The binder covered a methionine-rich stretch of β-strands, along with the adjoining loops, on the copper chaperone PCu(A)C from Betaproteobacteria. It was a helical minibinder of 90 residues.

Target sequence: MISIQRLKLCGLLFTLFCAGAAQAQTVTVRDAWIRGTVQGQSATGAFMELTAKAHARLVAASSPVAGVAEVHNMRMENGVMRMFPVAGIDIPAGRSVKLASGGYHVMLMQLQKPLNAGDKVPLSLTFELADKKRETVELSVEVRDVRGQPVKSHHGH

Starting binder: QNPKYYMWAAIFQMADILDAYEENGSFDGLDDKIKAFIKQMEEFFKQASDDEIKKEKENLEKFLKGLGNPEFYKIMKEIMAEAFEKYRKQ

Backbone model:
Amino acid sequence: MISIQRLKLCGLLFTLFCAGAAQAQTVTVRDAWIRGTVQGQSATGAFMELTAKAHARLVAASSPVAGVAEVHNMRMENGVMRMFPVAGIDIPAGRSVKLASGGYHVMLMQLQKPLNAGDKVPLSLTFELADKKRETVELSVEVRDVRGQPVKSHHGH
Amino acid sequence: QNPKYYMWAAIFQMADILDAYEENGSFDGLDDKIKAFIKQMEEFFKQASDDEIKKEKENLEKFLKGLGNPEFYKIMKEIMAEAFEKYRKQ
């Protein structure tokens, strides 16, 4: 009779232990959005804020809406903005790195159709950690208008 | 550098100009942003082939029309036409 109660307790502990295992993340992505496009555009940018518990490096991105995605930087040189691909973006431990227009961003290229404001777009980000292991973050990213404004503006006007 | 990169940067700059125009209700205070965009497009024209220039001018026209602001479109077309006259022959 006593063995039945101990078996139930072990089963409960096993269930609780399994529920907690899926929560560890090295990199947190906040405020991710994609600039909306119009007819004739074949490329756009994705923007976000990245925070890491330990040093990480954004090394790749992909989306089913783009034939190619690249990690880019931009820099002003002699009054001209230079955009170029980079091998990765370092995210120092405990620091925030902003991906914004005029700086680091993800470029989505070879778009087959317009990305409309209010759409949700899958975006996969691959991070390389200090131990060379890789961590992938899967996102559903809001497309904003070409100005970077959400479809449901809280302006109310 | 691939001329597409100059063009992609120019599209981001145009989006920033539109956002500021929409927020302000005018082009007041946007001279530096417009000058930067003009200089960006001039660099594209210097680097690109005639076929690339023709294609990207058509794409820019579609982009400006697609922004959904007819007044901005008209004003920006006039600004660009004046600024780029010297490149239409080249």

At the start, binder helix 1 laid W8 and F12 against the patch around target M83 and M107, while its D19 formed a salt bridge with target R147. Helix 2 ran along target N78 to M81, and helix 3 met the target loops bearing V38, Q41 and V146. All structures and binding effects here came from computation, not from experiment. Each mutant was compared with the parent, meaning the best design at that point.

## D16H

D16H ranked worse than the starting design and was dropped. The aspartate, on helix 1, had no consistent contact, whereas histidine lay against target S101 and hydrogen-bonded to it. Contacts around target R147 were reshuffled, and binder Q1 lost its hydrogen bond to the target M83 backbone. With target R35 nearby, the site may prefer a small acidic side chain.

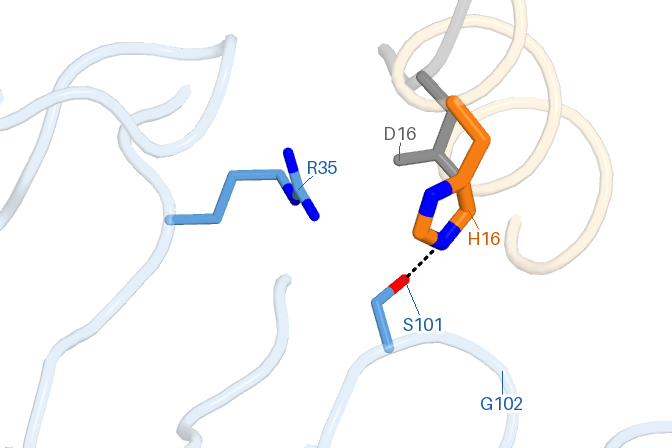
D16H, with the old side chain in gray, the new one in orange, and target R35, S101 and G102 in blue. The close-ups each come from a single predicted structure, whose polar contacts are dashed; the text goes by what most predictions agree on, which may be fewer bonds.

## Q40N

Q40N was superior by the score and became the parent. On helix 2, both amides touched target M81 and hydrogen-bonded to its backbone, so the local contacts did not explain the gain. Elsewhere, binder D16 gained a hydrogen bond to target S101, and binder Q1 lost its bond to target M83. An amide shorter by one methylene may have let the binder settle a little differently.

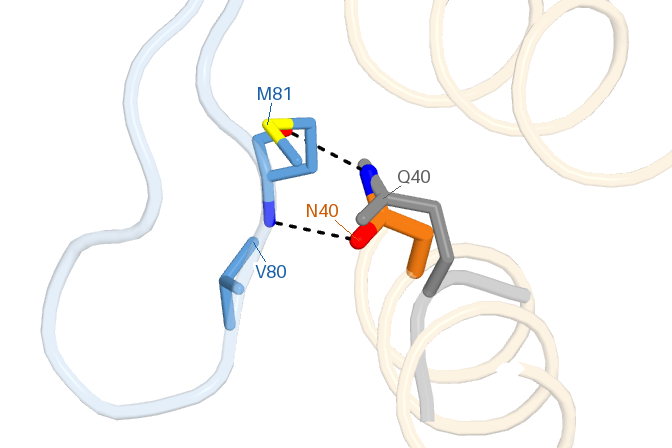
Q40N beside target V80 and M81.

## D28E

D28E left the ranking about where it was and was not kept. Neither acid made lasting contact with the target from this binder loop, although binder Y6 picked up a contact with target R82.

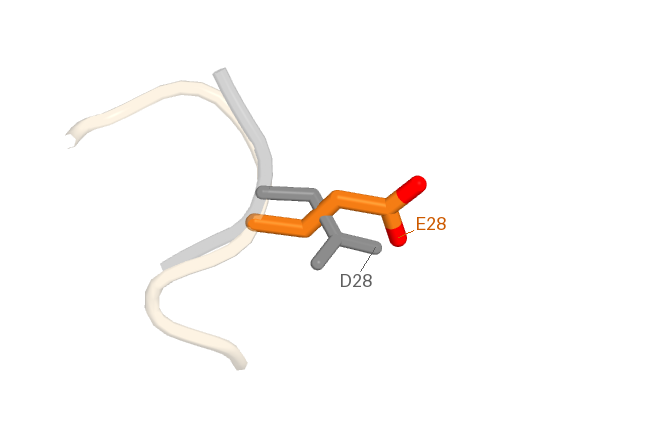
D28E, with no target residue near enough to show.

## L67A

L67A came out roughly level with the parent, so leucine stayed. It had rested against target V146 from helix 3, and alanine only grazed that residue. Binder F63 also lost target V38, while binder D19 gained a hydrogen bond to target Q149. The leucine's hydrophobic contact was apparently either minor or compensated.

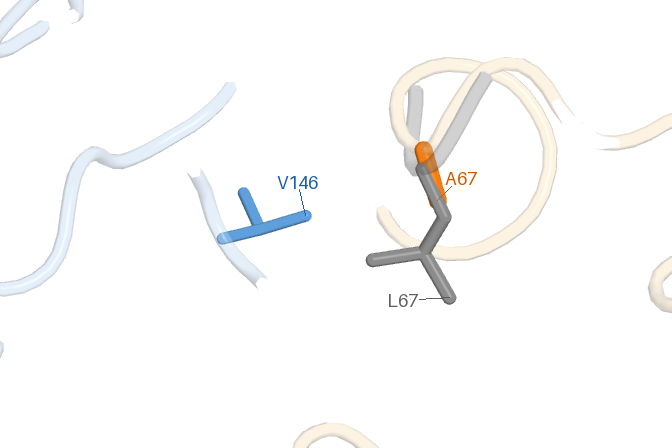
L67A next to target V146.

## E43Y

The E43Y replacement was expected to hurt binding and was discarded. Tyrosine leaned on target V80 from helix 2 as glutamate had, so the ring found no new partner. On helix 1, A15, D16 and D19 lost contacts with target R35, S101 and R147 respectively, though binder E22 gained a salt bridge to that last arginine. The bulkier residue may have shifted the binder on the surface.

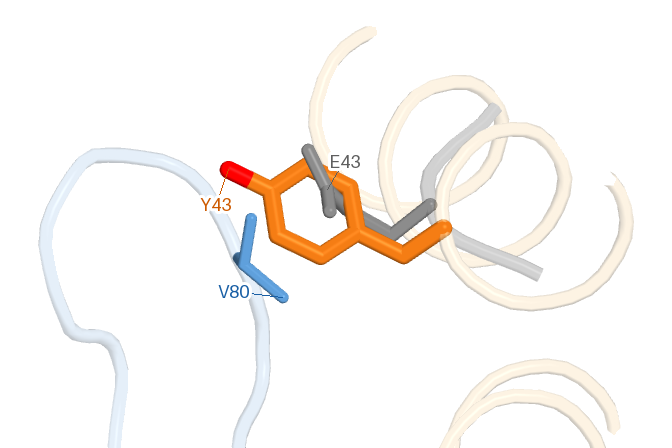
E43Y alongside target V80.

## A36R

By the score, A36R made no real difference, and it was not adopted. Alanine on helix 2 scarcely reached target M76 and G79, while arginine was long enough to lie against the methionine. The hydrogen bond from binder D16 to target S101 disappeared, possibly offsetting the added contact.

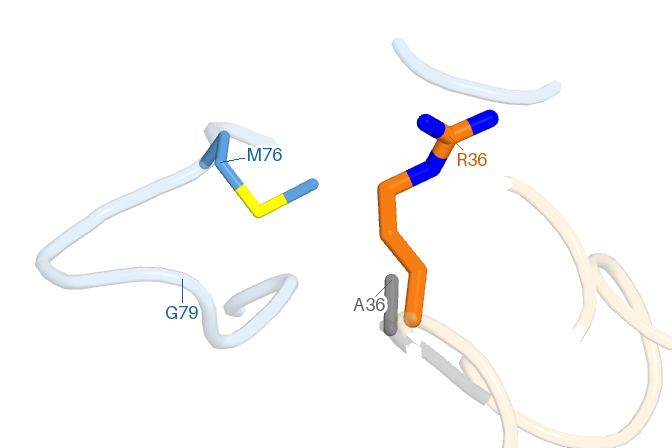
A36R near target M76 and G79.

## F12G

F12G was inferior by the score, and phenylalanine was retained. From helix 1, its ring had nestled among target T44, G45, F47, M74, M83, H105 and M107. Glycine kept none of this and merely brushed target S101. Flexible methionines and aromatic side chains make a good seat for a phenyl ring, so removing it probably left a hydrophobic hollow unfilled. Glycine may also have weakened the helix.

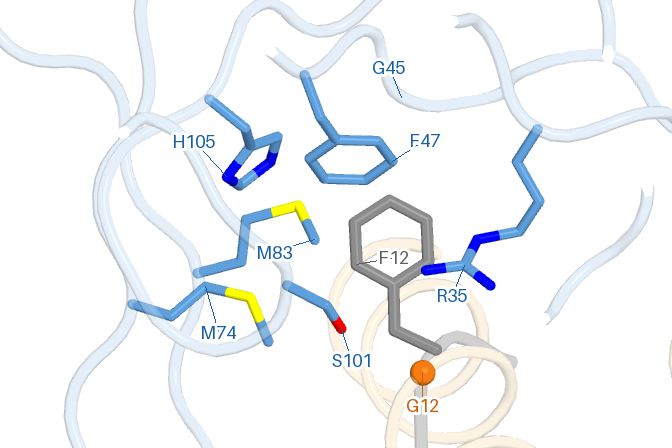
F12G among target residues including F47, M74, M83 and H105.

## D16K

D16K ranked far worse and was rejected. The parent's aspartate hydrogen-bonded to target S101, but the mutant could not be placed reliably on the target, leaving no new contacts to interpret. Repulsion between lysine and target R35 is a plausible cause. It would fit the histidine result: both replacements added size and removed the negative charge, and the one that reversed the charge cost more.

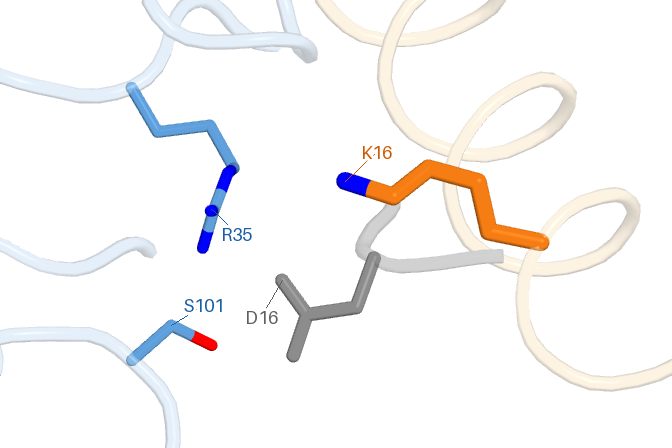
D16K laid onto the parent's pose, with target R35 and S101.

## N59I

N59I was expected to help binding, making Q40N+N59I the parent. Asparagine on helix 3 had touched target G40, and isoleucine extended that contact to target Q41. A branched nonpolar side chain may fit this loop more snugly.

Other contacts moved too, so the benefit need not have been purely local. Binder Q13 met target M81, binder A36 met target M76, and binder E22 formed a salt bridge with target R147. Binder F12, A15 and D19 lost packing against target T44, R35 and R147 respectively.

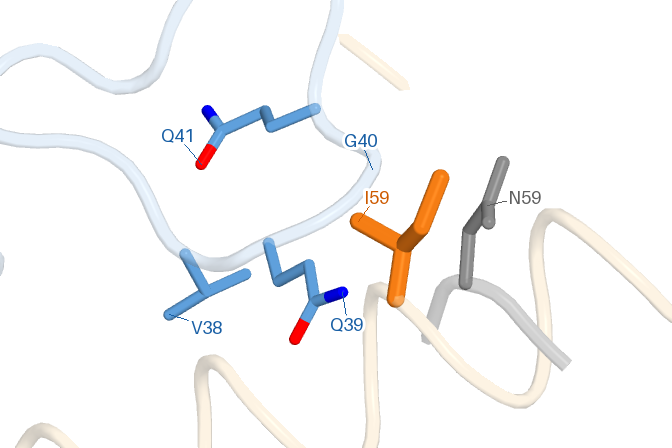
N59I beside target V38, Q39, G40 and Q41.

## Y21F

Y21F ranked about even with the new parent and was set aside. Neither ring engaged the target steadily from this helix 1 position. Binder K39 lost its hydrogen bond to the target N78 backbone and its contact with target V80, at no evident cost.

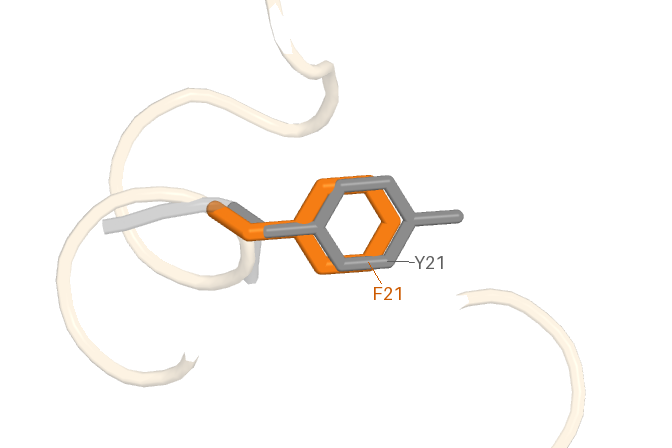
Y21F, with no target residue within drawing range.

## I53V

No appreciable effect was predicted for I53V, and isoleucine remained. Trimming a carbon from this helix 3 residue changed no target contacts, as neither side chain was a regular part of the interface.

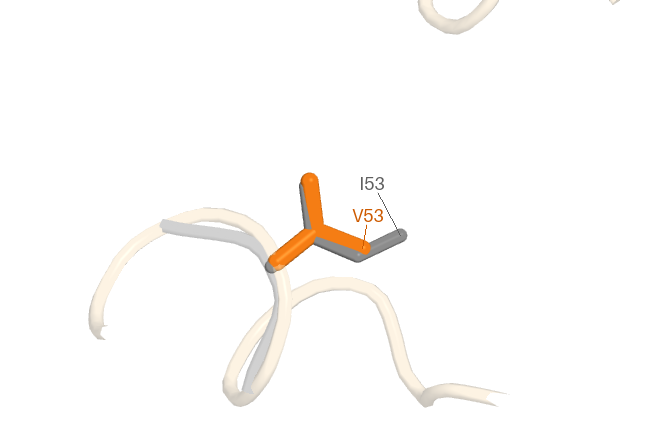
I53V, too far from the target for any of its residues to appear.

## Q47R

Q47R was neutral by the score and was not carried forward. Neither glutamine nor arginine found a stable partner on the target from this part of helix 2, so the added charge presumably had little to act on.

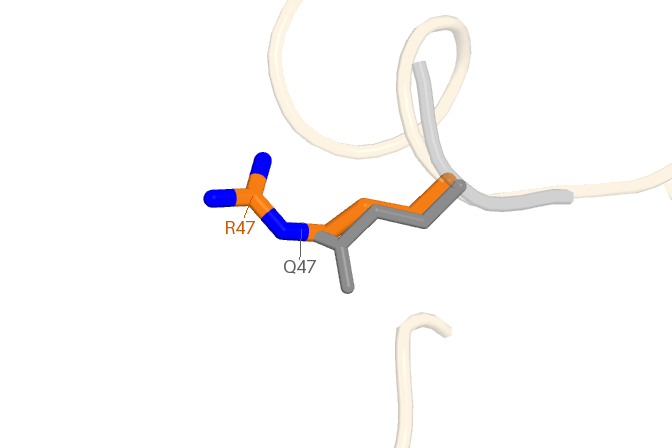
Q47R, with no target residue close enough to include.

## A36P

With A36P the ranking hardly moved, and the parent stood. Proline touched target M76 just as alanine now did. Because proline lacks the backbone NH that helices use for hydrogen bonding, the tie should not be read as assurance about folding.

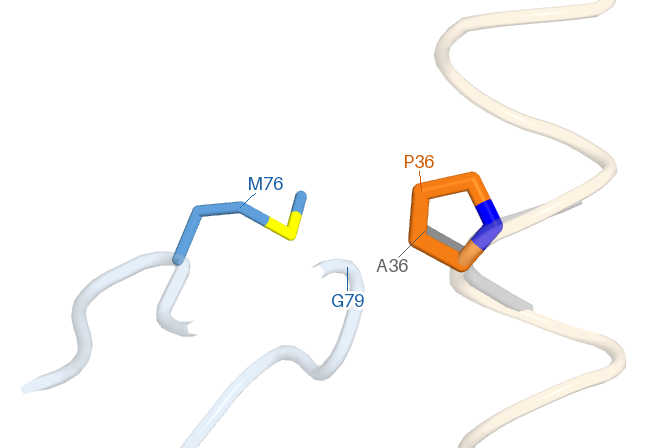
A36P facing target M76 and G79.

## Y5L

Y5L essentially tied with the parent and was not kept. Tyrosine, early in helix 1, had hydrogen-bonded to target E70 and touched target H72, M83 and F84. Leucine held only the methionine contact, while binder Q1 gained a hydrogen bond to target R82. The ring and hydroxyl seemed to contribute less than their contacts suggested.

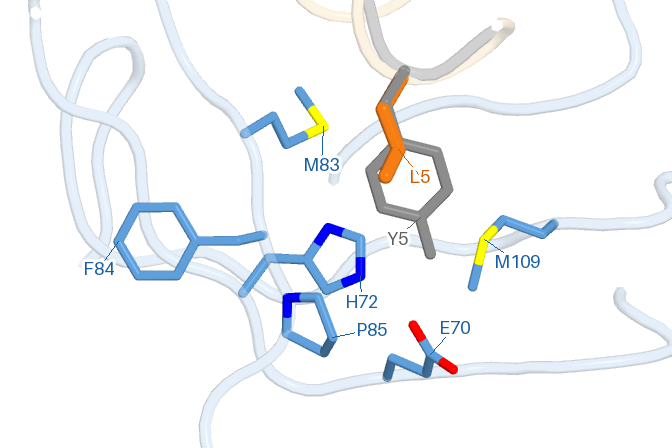
Y5L with target residues including E70, H72, M83 and F84.

## N40M

N40M was expected neither to help nor to hurt, so asparagine stayed. Methionine still lay against target M81 but gave up the hydrogen bond to its backbone. Binder Y5, A9 and K39 also lost contact with target M83, M81 and G79 respectively. Glutamine had made the bond and ranked below asparagine, while methionine lacked it and tied, so the bond alone could not account for this position's preferences.

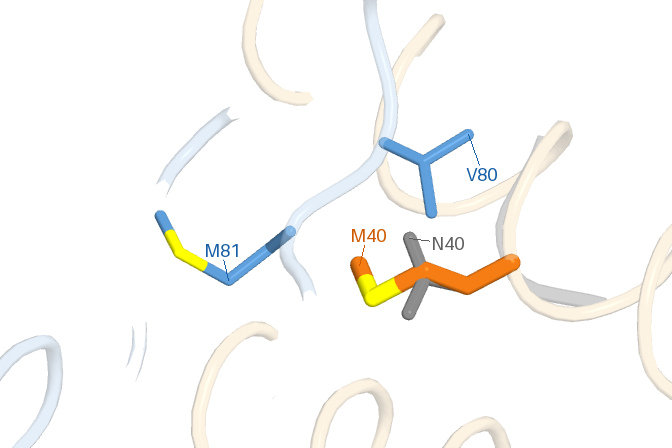
N40M next to target V80 and M81.

## I59V

I59V scored on a par with the parent, which kept its isoleucine. Valine preserved the contacts with target G40 and Q41, supporting the idea that a β-branched nonpolar residue suits this loop and that the extra carbon is optional.

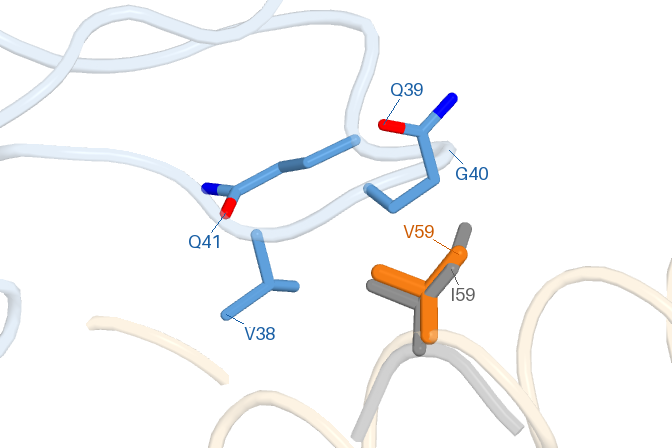
I59V along the target stretch from V38 to Q41.

## G66Y

G66Y ranked neither better nor worse to any clear degree and was left out. Glycine on helix 3 had only skimmed target V146, whereas tyrosine reached both that residue and target V38. Binder F63 lost its own contact with target V38, so one ring may simply have taken over from another.

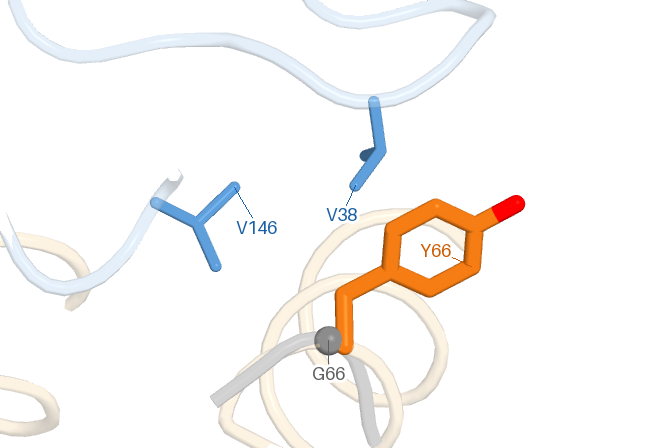
G66Y with target V38 and V146.

## Y5G

Y5G produced no clear change by the score, and tyrosine was retained. Glycine gave up the interactions with target E70, H72 and F84 and kept only a glancing contact with target M83. Binder F12 also lost target G45. Together with Y5L, this suggested that the side chain at binder position 5 was dispensable.

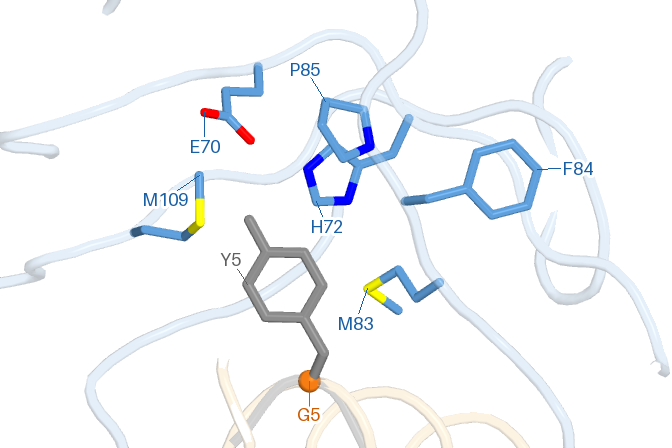
Y5G near target residues including E70, H72, M83 and F84.

## What the target wants from a binder

The best design was Q40N+N59I, which ranked better than the start and had a confidently predicted interface.

Final binder: QNPKYYMWAAIFQMADILDAYEENGSFDGLDDKIKAFIKNMEEFFKQASDDEIKKEKEILEKFLKGLGNPEFYKIMKEIMAEAFEKYRKQ

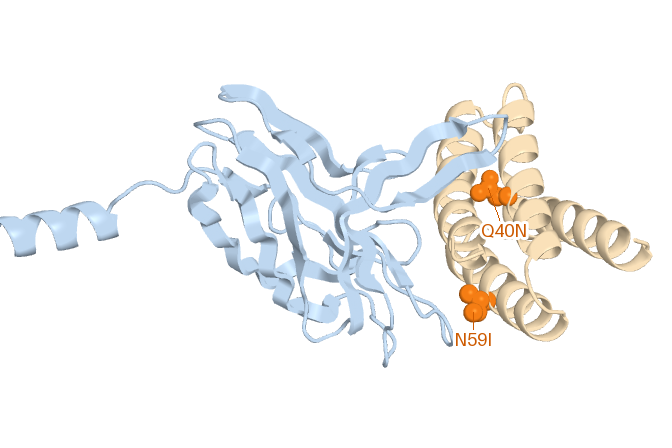
The final complex, with the target in pale blue, the binder in pale orange, and the Q40N and N59I side chains as orange spheres.

On binder helix 1, the predictions favored a large hydrophobic side chain at position 12, where phenylalanine filled the patch around target F47, M74, M83, H105 and M107. They also favored a small acid at position 16, near target S101 and R35. On helix 2, asparagine was preferred to glutamine at position 40 against target M81, with methionine doing about as well as asparagine. On helix 3, isoleucine or valine at position 59 suited target G40 and Q41. Binder W8 on the methionine patch, and binder D19 and E22 paired with target R147, were also part of the final interface, but none was tested by replacement.

The predictions argued against glycine at binder position 12, histidine and especially lysine at 16, and tyrosine in place of glutamate at 43. Larger side chains at binder positions 36 and 66 brought no gain, and smaller ones at 5 and 67 brought no loss, so a visible contact was not by itself a good guide to predicted binding.